# Substitutions in a nanobody modelled against a phasin

The target was a phasin protein from Insolitispirillum peregrinum, possibly one domain of it: MSDIDLQDLSKAELIALIQRNIPFFRPTHLLEVRINTLERKATAAFDAYVCASKRSRDAAQPLQQAWAAFRSEGSPAALETATKKQLEWDTAHTEANKHYAQYTRLENAAHQLRTKLLTL

The starting binder was a 120-residue nanobody: QVQLQESGGGLVQAGGSLRLSCAASGSTSGINFMGWYRQAPGKQRELVAHSIDEDLLNYADSVKGRFTISRDNAKNTVYLQMNSLKPEDTAVYYCNAIQRRSSGLYRPYWGQGTQVTVSS

Predicted starting complex, target first:
Amino acid sequence: MSDIDLQDLSKAELIALIQRNIPFFRPTHLLEVRINTLERKATAAFDAYVCASKRSRDAAQPLQQAWAAFRSEGSPAALETATKKQLEWDTAHTEANKHYAQYTRLENAAHQLRTKLLTL
Amino acid sequence: QVQLQESGGGLVQAGGSLRLSCAASGSTSGINFMGWYRQAPGKQRELVAHSIDEDLLNYADSVKGRFTISRDNAKNTVYLQMNSLKPEDTAVYYCNAIQRRSSGLYRPYWGQGTQVTVSS
């Protein structure tokens, strides 16, 4: 088999490559690689959560001001502006929650593997 | 190593108030995130509120307007003021902190939890 690019190998071919090199691989090494991958993905999700949280915070004062204007004026134009600002805040808030949920899933998965690693 | 100590839980009648506190101690450098989660019997742990720095606040929809999170960064302490408590707020409340390690990865820490019981 030609080893031109590991991305082109099937799962079975990757397993065969690892098996040929078994004297240099240990079960703990494979778990450590998986844990590291999960931790890097969890970090990216948390950074995305912080970014979306900053957008939500930045939307909060304009939203508050738009609703105050509507309560004072009562005009259709003020209502339209407040509704638009509410959607902008809701969107950022929803994105933040999505990223945090992904962070939690990935972190829990990494934690479970670290617990398993301690038993080996 | 970070240790989290919670206090302020207890039994309260519906409509009442409680204030939870959580102090972080140990190697607290890099802790920018602190918050509160809760877990009712038979349910998954859910977000209640958290703070990134002093001004990035996030609340669960079910507690918005009733609960207020605040921080004292000099003491590495987070507070949760819980007003207008309802029986559905009954849960074990967990303090959470997330530390950015020198490796660039985030590490979560959890307290042991404090029971909040709201009687009707």
């Amino acid at each position: 088999m030609s080893d031109i690019d590991l991305q082109d190998l099937s799962k079975a071919e990757l397993i065969a490559l690892i098996q040929r090199n078994i004297p240099f691989f240990r079960p703990t090494h494979l778990l450590e690689v998986r844990i590291n991958t999960l931790e890097r993905k969890a970090t990216a999700a948390f950074d995305a959560y912080v970014c979306a949280s900053k957008r939500s915070r930045d939307a909060a004062q304009p939203l508050q001001q738009a609703w105050a204007a509507f309560r004072s004026e009562g005009s259709p134009a003020a209502l339209e502006t407040a509704t638009k600002k509410q959607l902008e805040w809701d969107t950022a808030h929803t994105e933040a929650n999505k990223h945090y949920a992904q962070y939690t899933r990935l972190e829990n998965a990494a934690h479970q593997l670290r617990t398993k690693l301690l038993t080996l | 190593q970070v240790q989290l100590q919670e206090s302020g839980g207890g039994l309260v009648q519906a409509g009442g108030s409680l204030r939870l506190s959580c102090a972080a101690s140990g190697s607290t450098s890099g802790i920018n995130f602190m918050g509160w989660y809760r877990q009712a019997p038979g349910k998954q742990r859910e977000l209640v509120a958290h703070s990134i720095d002093e001004d990035l606040l996030n609340y669960a929809d079910s507690v918005k307007g009733r609960f207020t999170i605040s921080r004292d960064n000099a003491k590495n302490t987070v507070y949760l003021q819980m007003n207008s408590l309802k029986p559905e707020d009954t849960a074990v409340y967990y303090c959470n902190a997330i530390q950015r390690r020198s490796s660039g990865l985030y590490r979560p820490y959890w307290g042991q939890g404090t029971q909040v019981t709201v009687s009707s």

The site lay on target helices, where the aromatic Phe46, Tyr49, Tyr100 and Tyr103 sat among charged residues such as Glu39, Asp47, Arg57, Glu107 and Arg114. All structures, and the effect of every substitution, were computed by a model rather than measured. Each step modified the best design so far, called the parent sequence. Numbering is sequential along each chain, without an antibody scheme.

## Step 1: H50L + I52W + R107Q

H50L + I52W + R107Q made binding less likely, by the model, and left no reliable pose. In CDR2, His50 had hydrogen-bonded to target Tyr49, and Ile52 had rested against the same ring. Leucine cannot form that bond and tryptophan needs more room, which may have outweighed removing CDR3 Arg107's positive charge near target Arg114.

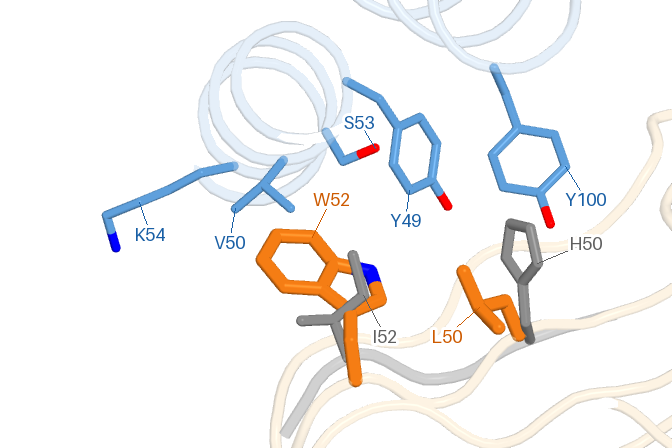
I52W and H50L near target Tyr49 and Tyr100, with old side chains gray, new ones orange and target residues blue. Throughout, dashed lines are the polar contacts of just the one model drawn; some don't hold up in repeat predictions, and the text doesn't count them.

## Step 2: L56I + G104L

With L56I + G104L, the model judged binding less likely and could not place the nanobody confidently. CDR2 Leu56 had lain against target Ser53, Lys54 and Arg57, while CDR3 Gly104 grazed target Thr43. Replacing a flexible glycine can strain a loop, although its effect was not isolated.

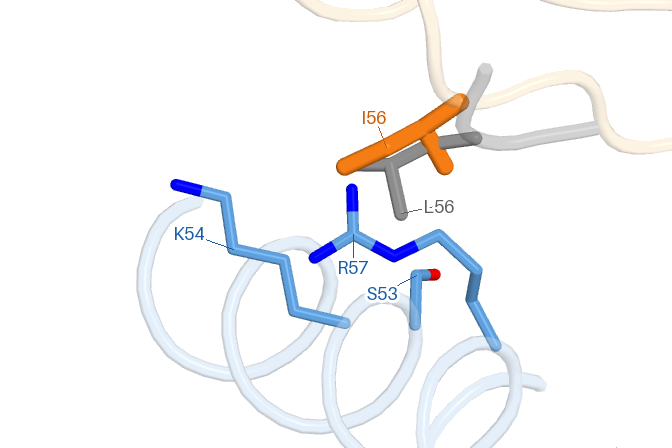
L56I beside target Ser53, Lys54 and Arg57.

## Step 3: L56F + I98V

The L56F + I98V variant was predicted less likely to bind, and its position was uncertain. It enlarged binder residue 56 and shortened CDR3 Ile98, which had packed against target Phe46 and Tyr103. Either change could have spoiled the fit.

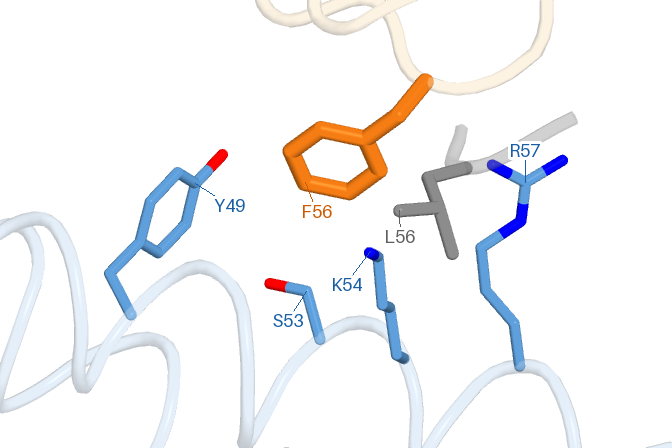
L56F with target Tyr49, Ser53, Lys54 and Arg57.

## Step 4: F33Y + D55E + Y106G

F33Y + D55E + Y106G also lowered the modelled likelihood of binding, with no dependable pose. CDR1 Phe33 had contacted target Phe46 and Tyr100, and CDR2 Asp55 had paired with target Arg57. The most drastic change removed CDR3 Tyr106, which had covered target Thr43 and Phe46 and hydrogen-bonded to Asp47.

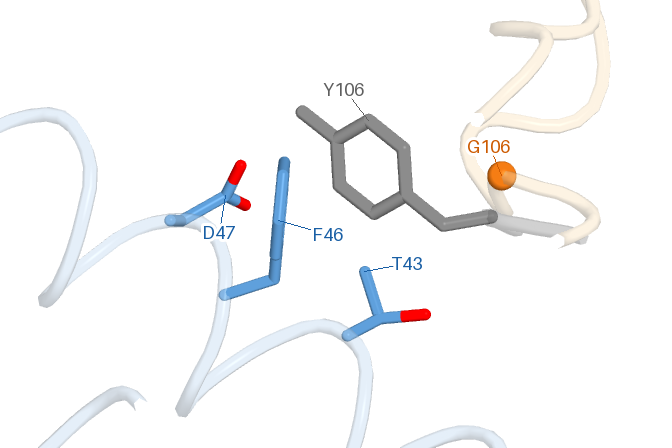
Y106G, laid onto the earlier pose, near target Thr43, Phe46 and Asp47.

## Step 5: D55T

D55T left the nanobody about as likely to bind, by the model, and the parent sequence was retained. The salt bridge to target Arg57 gave way to a marginal contact, suggesting that this charge pair contributed little.

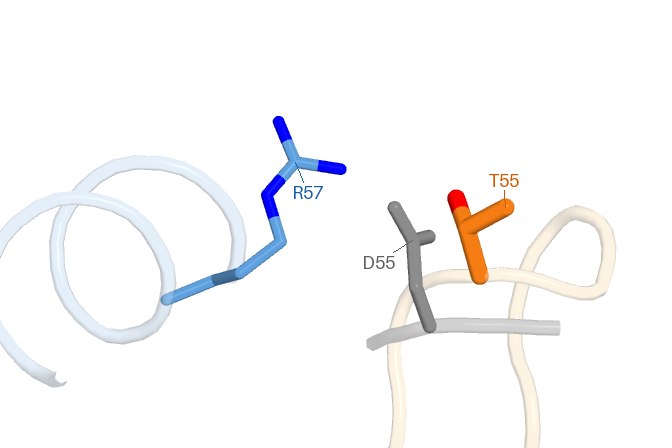
D55T beside target Arg57.

## Step 6: L56I + P108R

L56I + P108R was more likely to bind, by the model, and became the parent sequence. Ile56 kept leucine's contacts. In CDR3, Arg108 touched target Glu107, as proline had, and also reached target Tyr103, while binder His50 stopped packing against target Tyr49. A long, positive side chain beside a glutamate plausibly explained the gain, though it was not tested alone.

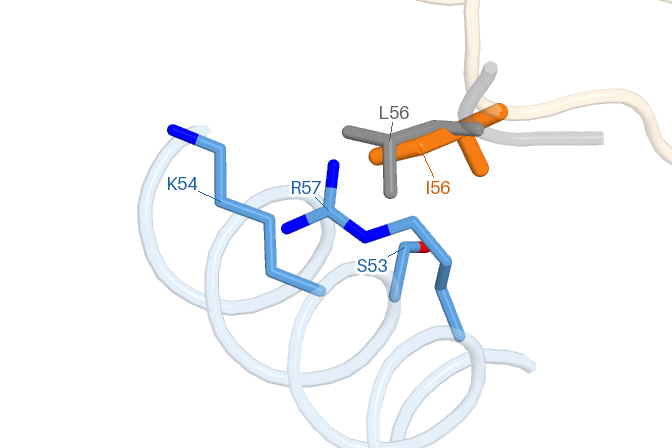
L56I against target Ser53, Lys54 and Arg57.

## Step 7: L105Y + Y106P

The model rated L105Y + Y106P more likely to bind, and both CDR3 substitutions were carried forward. Residue 105 stayed on target Glu39 and exchanged Arg40 for Glu107. Pro106 gave up the hydrogen bond to target Asp47 but retained Thr43 and Phe46, adding packing and a backbone hydrogen bond with target Tyr103. Binder Arg108 gained hydrogen bonds to target Tyr100 and Thr104, and binder Arg100 met target Phe46 as Phe33 left it. Proline's rigidity may have helped seat the loop.

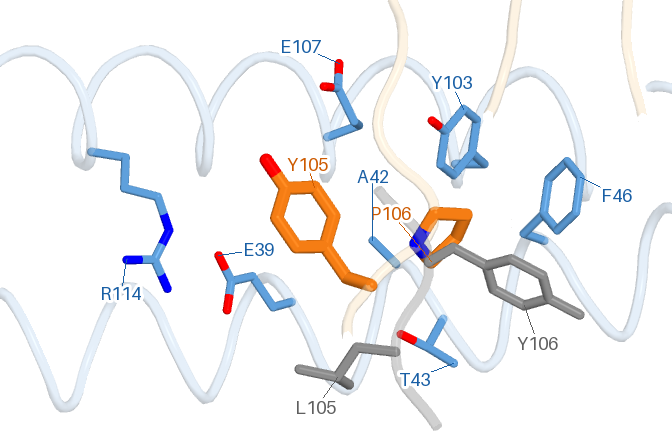
Y106P and L105Y near target Glu39, Thr43, Phe46, Tyr103 and Glu107.

## Step 8: H50Y + R107N

H50Y + R107N made predicted binding far less likely, and no convincing pose emerged. Binder Arg107 had only brushed target Tyr103 and Glu107, whereas His50 hydrogen-bonded to target Tyr49. Disruption of that bond by a larger ring was one possible cause.

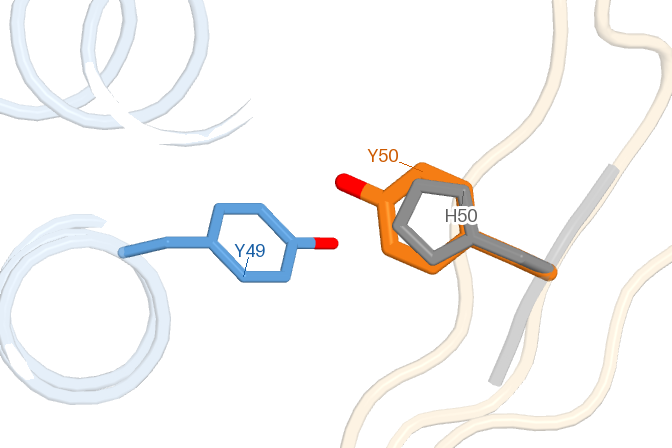
H50Y, laid onto the earlier pose, beside target Tyr49.

## Step 9: N32E + I56L + R101L

N32E + I56L + R101L was more likely to bind in the model and replaced the parent sequence. CDR1 Asn32 had packed on target Phe46, but Glu32 only skimmed Phe46 and Val50. The restored Leu56 kept the same partners, and CDR3 residue 101 made no stable contact before or after. Framework Tyr37 gained packing against target Tyr100, while binder Arg108 lost its hydrogen bond there. These contacts did not clearly explain the improvement.

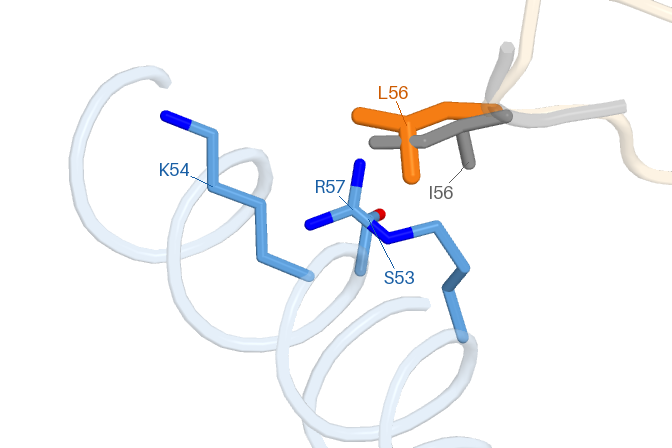
I56L beside target Ser53, Lys54 and Arg57.

## Step 10: F33L + L56Y + R100D

After F33L + L56Y + R100D, binding was computed to be far less likely, with no trustworthy pose. Binder Arg100 had packed on target Phe46 and formed a salt bridge with Asp47, which aspartate would be expected to repel. The accompanying changes to Phe33, on target Tyr49 and Tyr100, and to Leu56 may also have contributed.

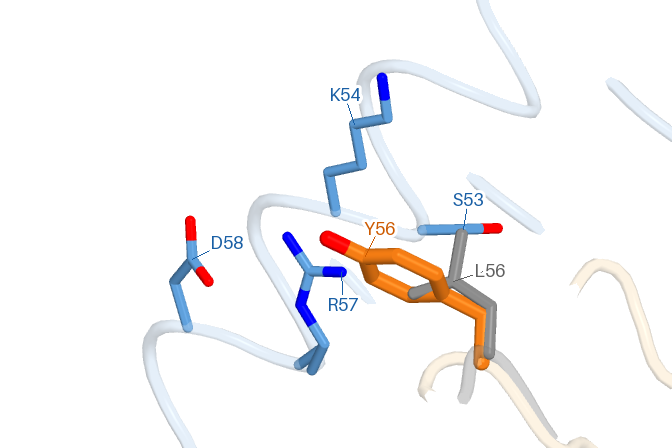
L56Y, laid onto the earlier pose, near target Ser53, Lys54, Arg57 and Asp58.

## Step 11: G104S + Y105N + P106I

G104S + Y105N + P106I was far less likely to bind, according to the model, which found no settled placement. The substitutions removed a glycine, the ring on target Glu39 and the proline on target Thr43, Phe46 and Tyr103, probably altering the shape of CDR3.

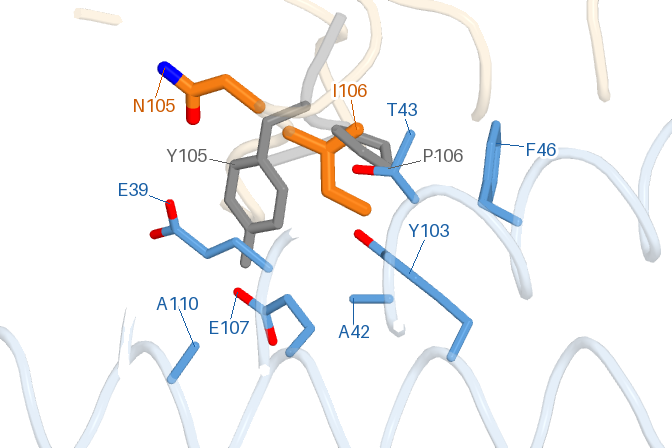
P106I and Y105N, laid onto the earlier pose, near target Glu39, Thr43, Phe46 and Tyr103.

## Step 12: I98M

I98M alone reduced the predicted likelihood of binding. Methionine kept target Phe46 but exchanged Tyr103 for Asp47 and Val50, and the pose shifted. Binder Glu32 gained a salt bridge with target Lys54, but Tyr37 lost its hydrogen bond and packing with target Tyr100. The compact, branched isoleucine apparently held the nanobody in a more favorable position.

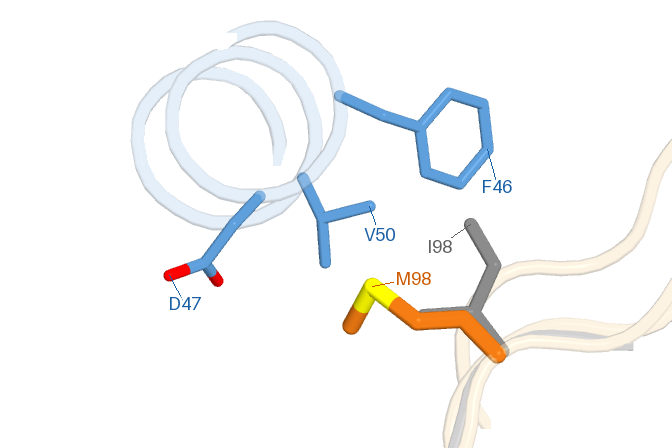
I98M near target Phe46, Asp47 and Val50, with the old binder laid onto the new pose.

## Step 13: L56W + G104S

The model found L56W + G104S less likely to bind. Trp56 kept target Ser53 and Arg57 but traded Lys54 for Ser56, while binder Ser104 lost glycine's faint contact with target Thr43. Either the bulkier ring or reduced loop flexibility could have been responsible.

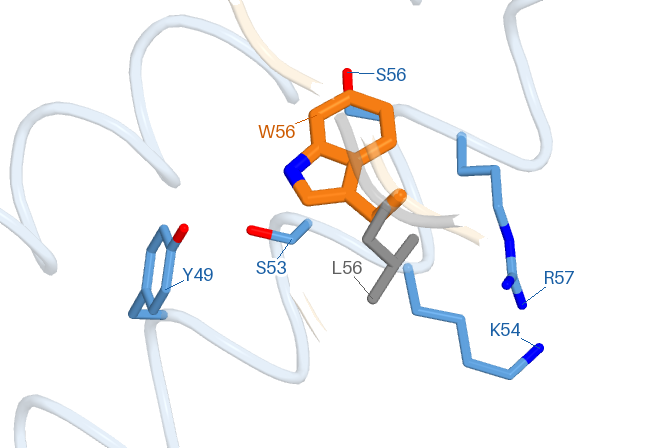
L56W among target Tyr49, Ser53, Lys54, Ser56 and Arg57.

## Step 14: L56P + P106Y

L56P + P106Y left the nanobody far less likely to bind, by the model, and shifted its pose. Pro56 retained only a glancing contact with target Arg57. Binder Tyr106 recovered the hydrogen bond to target Asp47 but lost both interactions with Tyr103, and binder Phe33 and Ile52 left target Tyr49. Both ends of the interface thus appeared to suffer.

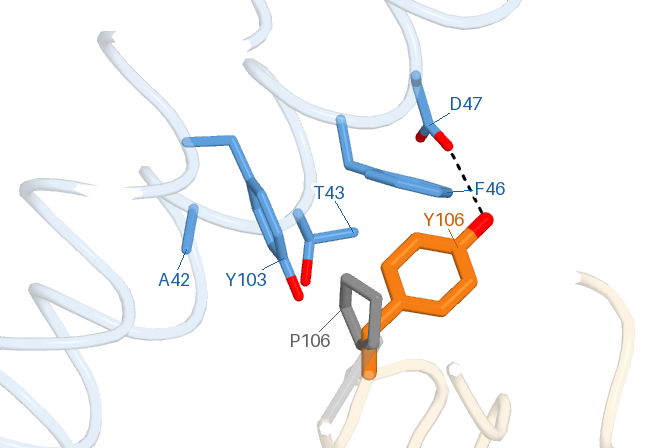
P106Y near target Thr43, Phe46, Asp47 and Tyr103.

## Step 15: F33V

With F33V, modelled binding became more likely, and the variant became the parent sequence. Phenylalanine had contacted target Tyr49 and Tyr100, whereas valine packed against Phe46. Binder His50 now reached target Tyr100, Asn58 hydrogen-bonded to target Tyr49, and Arg108 packed on target Tyr103. The smaller side chain may have let its neighbors settle closer.

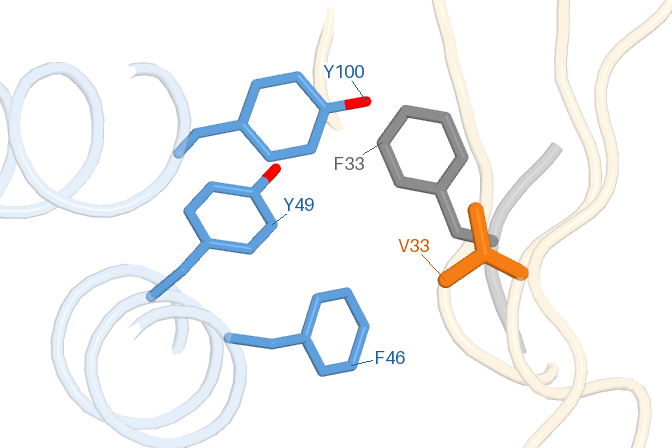
F33V among target Phe46, Tyr49 and Tyr100.

## Step 16: H50T + P106V + R107M

H50T + P106V + R107M was predicted far less likely to bind and could not be positioned reliably. It replaced the histidine on target Tyr49 and Tyr100 and the proline on target Tyr103. Any benefit from removing the positive charge near target Arg114 was apparently outweighed.

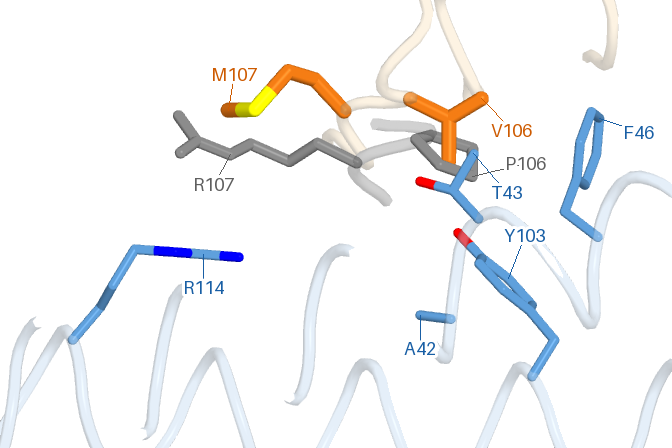
P106V and R107M near target Thr43, Phe46, Tyr103 and Arg114.

## Step 17: R100K + Y105F

R100K + Y105F was less likely to bind, by the model, despite its conservative chemistry. Lys100 preserved the contacts with target Phe46 and Asp47, and Phe105 added target Ala42 and Glu107 to Glu39. Elsewhere, new hydrogen bonds formed, but binder Asn58 lost its bond to target Tyr49, and packing was lost between binder Tyr37 and target Tyr100 and between binder Arg108 and target Tyr103. The contacts left the cause unclear.

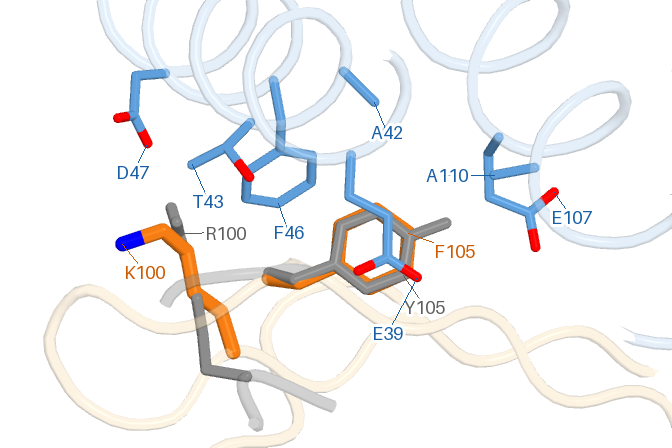
Y105F and R100K near target Glu39, Ala42, Phe46, Asp47 and Glu107.

## The resulting design

The best design came from step 15 and carried N32E + F33V + R101L + L105Y + Y106P + P108R. By the model, it was far more likely to bind than the starting nanobody, and its interface was confidently predicted.

Its sequence was: QVQLQESGGGLVQAGGSLRLSCAASGSTSGIEVMGWYRQAPGKQRELVAHSIDEDLLNYADSVKGRFTISRDNAKNTVYLQMNSLKPEDTAVYYCNAIQRLSSGYPRRYWGQGTQVTVSS

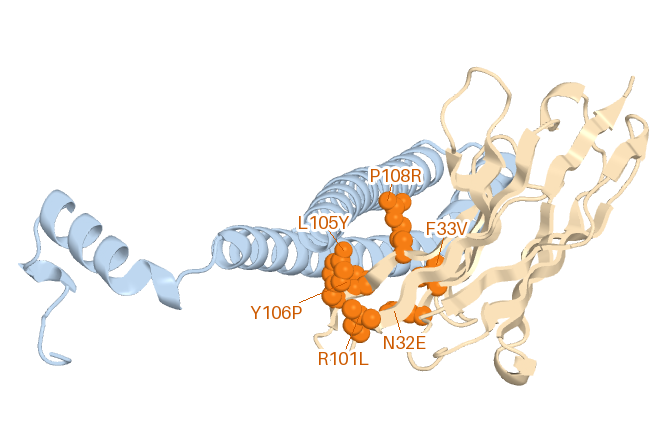
The final complex, with the target pale blue, the binder pale orange and side chains that differ from the start as orange spheres.

## What the predictions favored

The predictions favored close coverage of the target's aromatic residues. Compact binder side chains, Val33, Ile98 and Pro106, packed on target Phe46, and the last two also met Tyr103. Polar groups engaged the other tyrosines, with binder His50 and Asn58 hydrogen-bonding to target Tyr49, and binder Tyr37 to target Tyr100. Binder Arg100 and Arg108 formed salt bridges with target Asp47 and Glu107, respectively, while Tyr105 rested on target Glu39. Leucine or isoleucine at binder position 56 suited target Ser53, Lys54 and Arg57, whereas the salt bridge from position 55 appeared dispensable.

Single substitutions favored valine over phenylalanine at binder position 33 and isoleucine over methionine at 98. Evidence from combined substitutions was less certain, but argued against aromatic residues or proline at 56, an acid at 100, and replacing His50, Gly104 or, once introduced, Pro106.